A nanobody against a DUF6894 domain-containing protein

The starting design is a 122-residue nanobody that sits against a helix, a sheet edge and the neighbouring loops of its target, a DUF6894 domain-containing protein. All structures and effects described here are computed, and none has been confirmed by experiment.

Target sequence: MSRYFFDLRDESGSLQEDPEGQEFPDLASAEENAMASAKEILAEELLHGKPLRTGLAFEIFDENRNLVLRFPFALAAEKAGAPP

Starting nanobody: QVQLVESGGGSAQPGGSLRLSCAVSGSSLIILTVGWFRQAPGKQRELVARIWITDGSTNYADSVKGRFTISRDNGWNTVYLQSNSLKPEDSAVYYCNVDAYDERSGEGYDYWGQGTQVTVSS

The predicted pose of the binder on its target:
């Protein structure tokens, strides 16, 4: 188990830092969490009439503040926008 | 837990300005939407302004368009309402409202501040 921190970067360059982080067995598991979280966030915004196209991205850090993955929300937006 | 603390209220003359602030503190949540609402005595609470994180777009009540501006800092730790050209009709308690997402639970939450009084003399 390693701790990963999911900072959220928006289009303006603003950053919402994750002060607590979450533990996952590996980076692939942390990436699956990023996909699920991004889908849920975009679904909430879509319900309020906001477009799914966005410049949001997770910047995922390890405990040493090394950036280990950048996850653009565009990856989740294509799947979240798919027809039923 | 997330705490919202409004500040910057007080008294103003007609045509004056006030800058309201909403300080967001507490546990790690992702802020999605911040809004300012107001309620005058005997009236329903009404939306004044809202800003979305996804694209930074804003929405304003018709009664404040061109006079009020919602903004935020780089980290969404503080959200502002710049209230210009104030009128007696703007007198109300102003509330900060935050919609947030908790990555741990996978759920969204809605938070309200305690309110700050704005009084514009007639």

Residues are numbered sequentially along each chain, not by an antibody scheme. In CDR1, I30, I31 and L32 lie against target F58, Q16 and I41, respectively. In CDR2, W52 and S57 meet target K50, while I53 and T54 cover target L56. In CDR3, Y101 rests on the target helix at S37, E40 and I41, E103 lies near target D18, and R104 pairs with target E20. Framework residues R72, N74 and W76 engage the target's stretch from D10 to Q16.

1. With T to V at position 54 in CDR2 and R to Y at position 104 in CDR3, the modelled complex seems more loosely bound than the start. Binder T54 lay against target E45 and L56, and R104 formed a salt bridge with target E20. Valine keeps threonine's shape without its hydroxyl, and tyrosine gives up the charge. The mutant cannot be placed reliably, so either loss could be responsible, and neither mutation is kept.

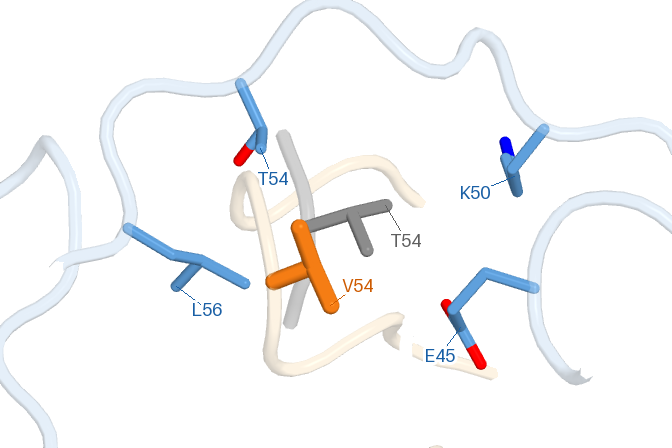
T to V at position 54, overlaid on the earlier pose near target E45, K50, T54 and L56, with the old side chain gray, the new one orange and target residues blue. In every panel, a dashed line is a polar contact in that particular model; the description keeps to bonds found in a majority of the models.

2. On changing W to R at position 52 in CDR2, predicted binding goes down. The tryptophan ring lay against target K50, and arginine would put a positive charge beside that lysine. Repulsion is a reasonable guess, though there is no trustworthy pose in which to check it. The starting design stays.

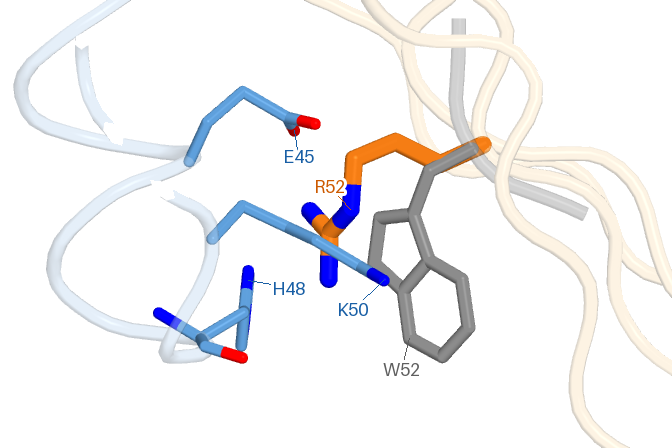
W to R at position 52, overlaid on the earlier pose near target E45, H48 and K50.

3. With S to T at position 28 in CDR1, the binder is expected to underperform the best design so far, still the start. The serine only grazed target P19 and E20, and the mutant has no dependable placement. These contacts do not explain why an added methyl group should matter. Serine is retained.

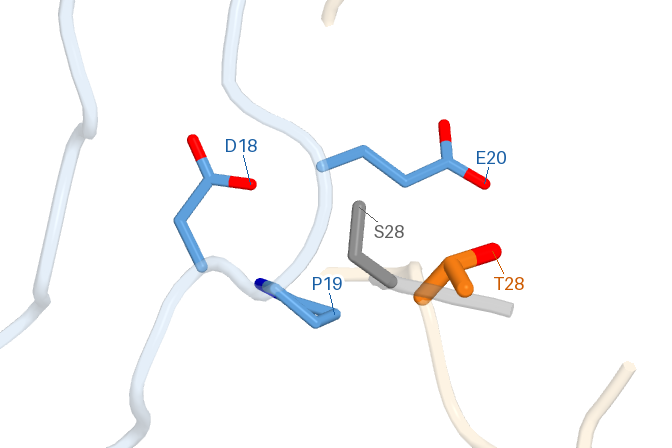
S to T at position 28, beside target D18, P19 and E20.

4. Changing I to T at position 31 and T to I at position 33 in CDR1, with R to K at position 104, is predicted to destabilize the complex. I31 lay along target Q16 and made a backbone hydrogen bond to it, T33 just brushed target E45, and R104 paired with target E20. Lysine preserves the charge with less reach, while isoleucine offers a glutamate no polar partner. With the mutant's pose uncertain, the effects cannot be separated, and all are dropped.

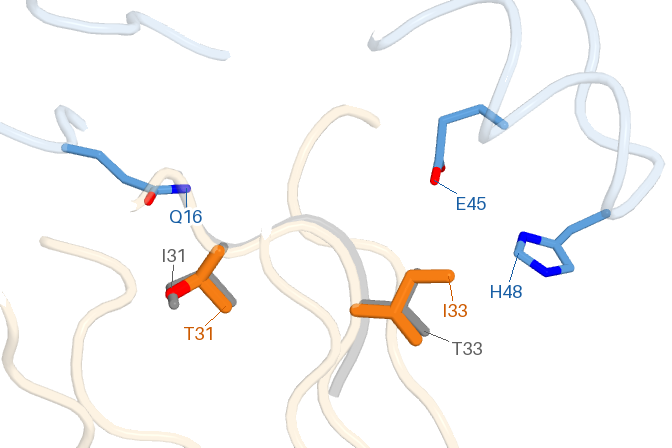
T to I at position 33 and I to T at position 31, overlaid on the earlier pose near target Q16, E45 and H48.

5. Given T to H at position 54 and R to K at position 104, the binder is predicted to hold the target less strongly. Histidine must fit a ring where threonine nestled against target E45 and L56, and lysine shortens the side chain reaching for target E20. Crowding or a poorer salt bridge could each contribute, but no reliable pose emerges. The start remains the best design so far.

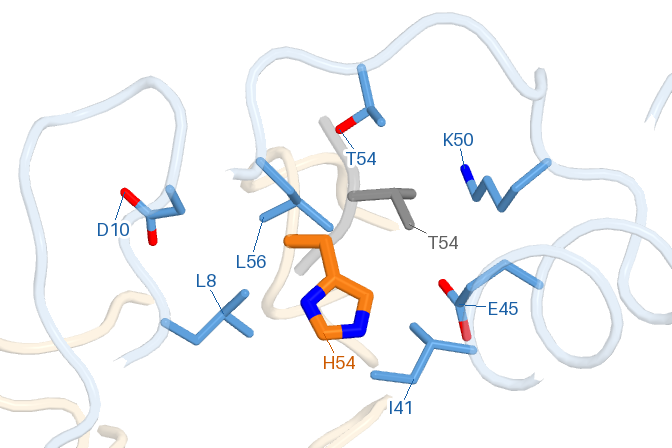
T to H at position 54, overlaid on the earlier pose among target residues including E45, K50, T54 and L56.

6. With E to R at position 103 in CDR3, the modelled complex seems far more tightly bound. The glutamate placed its negative charge close to target D18. Arginine instead forms a salt bridge with D18, hydrogen-bonds to target Q22 and N33, and lies against target F6, S37 and F58. Binder S28 also settles against target E20. Relief of the repulsion probably matters, although this mutant cannot separate that from the new contacts. It becomes the best design so far.

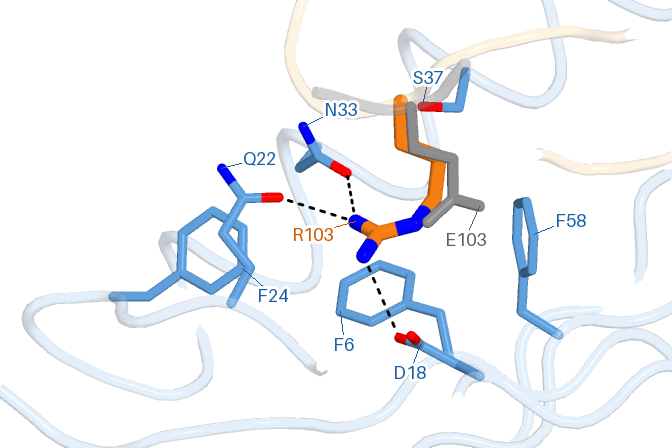
E to R at position 103, among target F6, D18, Q22, N33, S37 and F58.

7. When T to Y at position 54 and D to S at position 55 in CDR2 accompany Y to L at position 101 in CDR3, predicted binding falls sharply. In the best design so far, T54 touches target E45, D55 forms a salt bridge with target K50, and Y101 covers target S37, E40 and I41. The mutations add bulk at the first site, remove the charge at the second and take the ring from the third. Any might hurt, and the mutant has no credible pose to tell them apart. It is set aside.

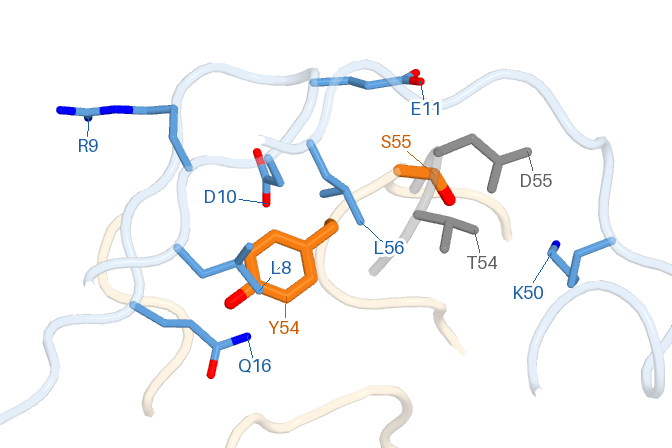
T to Y at position 54 and D to S at position 55, overlaid on the earlier pose near target residues including D10, K50 and L56.

8. Carrying D to W at position 55, Y to A at position 101 and R to H at position 104, the binder is expected to fall far short of the best design so far. Its pose is unresolved, but the side chains that paired with target K50 and E20 are gone, and alanine cannot cover the helix as tyrosine did. R104 had also hydrogen-bonded to the backbone of target G21. The combined loss is the likely cause, and nothing is carried forward.

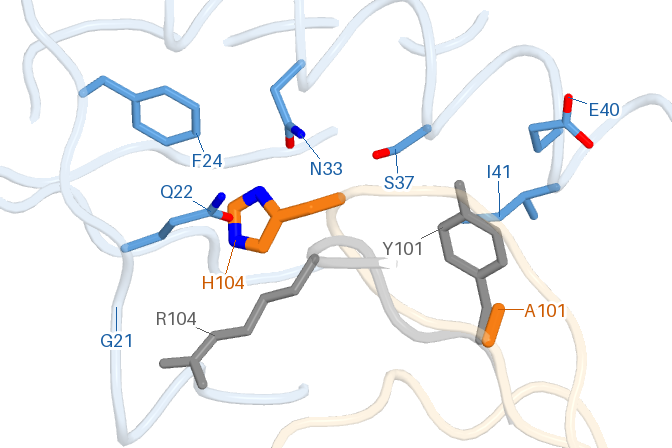
R to H at position 104 and Y to A at position 101, overlaid on the earlier pose near target G21, Q22, S37, E40 and I41.

9. The combination of I to R at position 31, T to Q at position 33 and W to F at position 52 is predicted to stabilize the complex. R31 preserves isoleucine's contacts with target Q16, including the backbone hydrogen bond. Q33 hydrogen-bonds to target E45, where the shorter threonine had no steady partner. F52 stays against target K50 and adds target H48, and binder T54 gains a backbone hydrogen bond to E45. A better fit at the end of the helix seems likely, though no single mutation can be credited. All three join R103 in the best design so far.

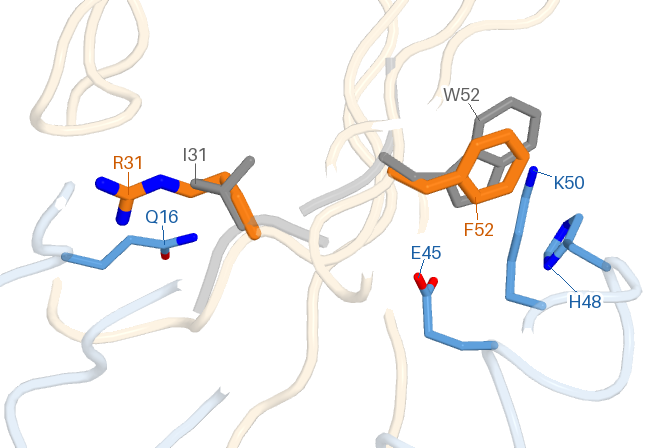
W to F at position 52 and I to R at position 31, with target Q16, E45, H48 and K50.

10. If I to V at position 30 in CDR1 is introduced, the binder is predicted to bind less strongly. Isoleucine spans target I41 and F58, whereas valine, one carbon shorter, reaches only I41. This hydrophobic patch apparently needs the longer side chain, and I30 stays.

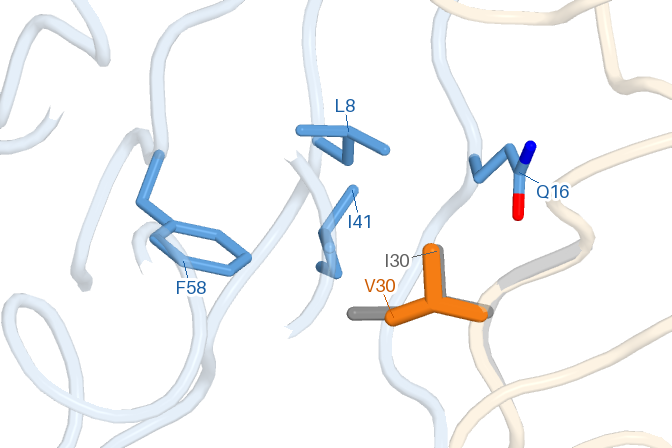
I to V at position 30, among target L8, Q16, I41 and F58.

11. With S to N at position 28 and L to A at position 32 in CDR1, the modelled complex seems much more loosely bound. N28 stays against target E20 and adds a hydrogen bond, but alanine loses leucine's hold on target I41 and E44. Binder I30 trades target I41 for L8, Q33 loses its bond to target E45, and F52 leaves target H48. New contacts from binder T54 to target R53 and from Y101 to target E44 do not compensate. I suspect the missing leucine, though it is not tested alone. Neither mutation is kept.

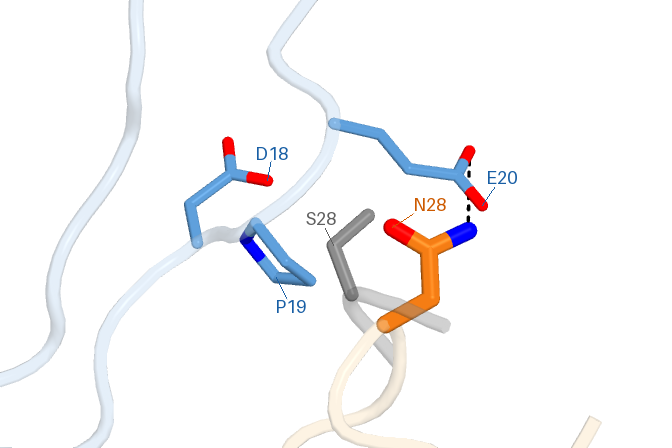
S to N at position 28, beside target D18, P19 and E20.

12. After R to K at position 103 and R to S at position 104, predicted binding drops. Lysine retains the salt bridge with target D18 and contacts with target F6, Q22 and N33, but loses target S37. Serine gives up the salt bridge with target E20 and merely skims Q22. That lost pairing is the more plausible cause, although the mutations are not separated. Both arginines remain.

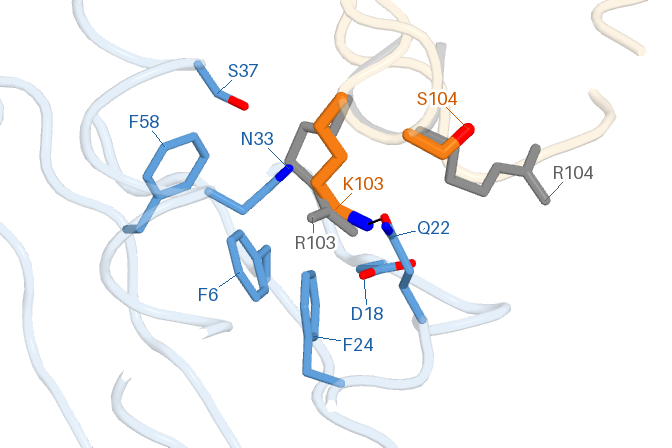
R to K at position 103 and R to S at position 104, near target F6, D18, Q22, N33 and S37.

13. With R to N at position 103, the binder is expected to track the best design so far closely. Asparagine hydrogen-bonds to target N33 but gives up the D18 salt bridge and the contacts with target F6, Q22 and S37. Binder D99 also ceases to sit near the like charge of target E44, which may offset something. The result suggests that arginine's earlier gain came largely from removing the glutamate. R103 is retained.

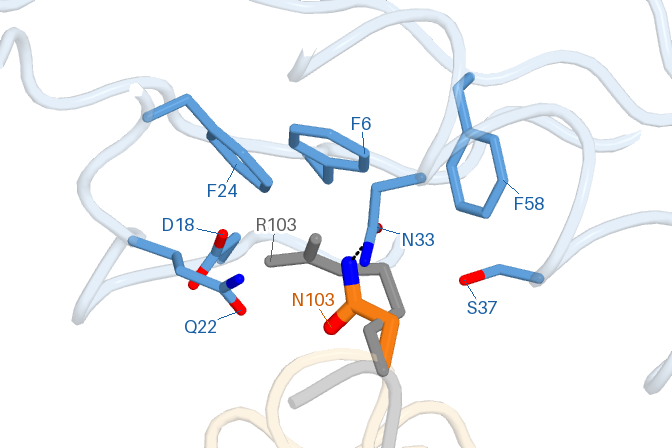
R to N at position 103, among target F6, D18, Q22, N33 and S37.

14. Combining S to R at position 28, I to V at position 30 and D to E at position 99 in CDR3 is predicted to destabilize the complex greatly. The pose shifts. E99 forms salt bridges with target K50 and R53, where aspartate sat near target E44, but R28 only brushes target E20 and Q22. V30 exchanges target I41 and F58 for L8, L32 moves from target I41 and E44 to R53, and Q33 loses target E45. The new salt bridges apparently cannot repay the disrupted CDR1 contacts, and the mutant is discarded.

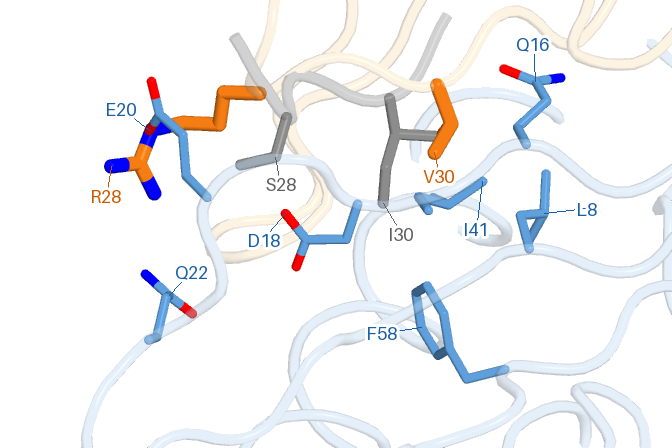
I to V at position 30 and S to R at position 28, near target L8, E20, Q22, I41 and F58.

15. Given S to A at position 27 in CDR1, the binder is predicted to bind about as strongly. Serine hardly reached target P19 and E20, and alanine rests against P19. This peripheral contact seems to count for little, and the mutation is not adopted.

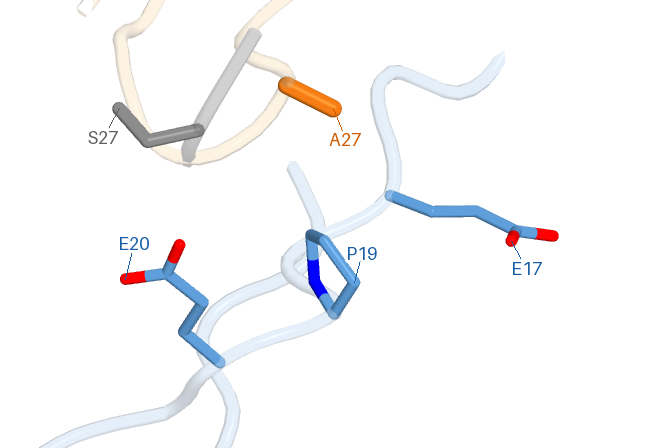
S to A at position 27, beside target E17, P19 and E20.

16. With G to F at position 106 and G to S at position 108 in CDR3, the modelled complex seems more tightly bound. Neither glycine made steady contact. F106 now lies against target N33 and A36, and S108 hydrogen-bonds to target E44. Binder R31 and Y101 gain hydrogen bonds to target Q16 and S37, respectively, while I30 loses target I41 and R103 loses target S37. Wider coverage of the helix probably explains the gain, perhaps helped by a less flexible loop. Both mutations are kept, with their separate shares unknown.

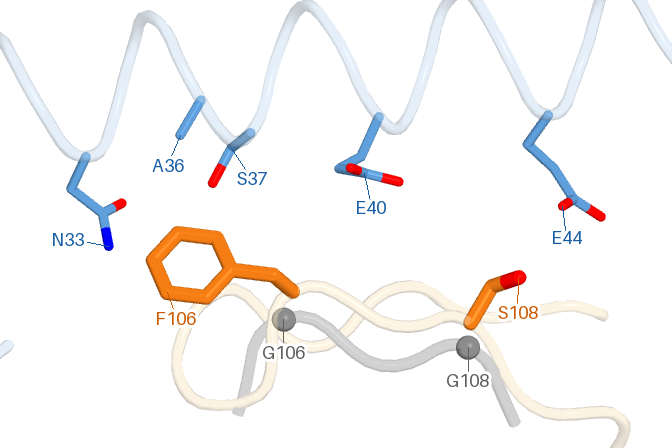
G to F at position 106 and G to S at position 108, along target N33, A36, S37, E40 and E44.

This last mutant is the best design overall, with a confidently modelled interface and far stronger predicted binding than the start. Its new residues are R31, Q33, F52, R103, F106 and S108.

Final nanobody: QVQLVESGGGSAQPGGSLRLSCAVSGSSLIRLQVGWFRQAPGKQRELVARIFITDGSTNYADSVKGRFTISRDNGWNTVYLQSNSLKPEDSAVYYCNVDAYDRRSFESYDYWGQGTQVTVSS

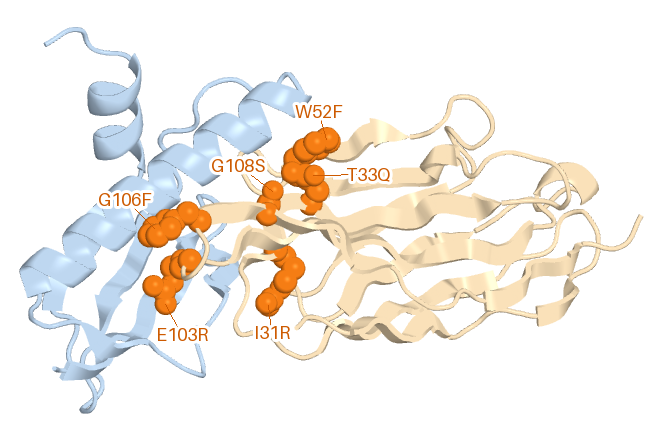
The whole final complex, with the target pale blue, the binder pale orange and the side chains that differ from the start as orange spheres.

The predictions favor a binder that covers the target's hydrophobic patch and helix while respecting the surrounding charges. The clearest preferences are isoleucine at binder position 30 to reach target F58, and no acid at position 103 beside target D18, where arginine and asparagine perform similarly. Evidence from combined mutations supports L32 and Y101 over target I41, a compact T54 by target E45 and L56, and R104 paired with target E20. It also favors aromatic rings at position 52 against target H48 and K50 and at 106 against target N33 and A36, with polar Q33 and S108 meeting target E45 and E44. The framework contacts from target D10 to Q16 persist but go untested. The predictions argue against arginine at position 52, threonine at 28, trimming the hydrophobic side chains of CDR1, and accepting new salt bridges at the cost of that loop's fit.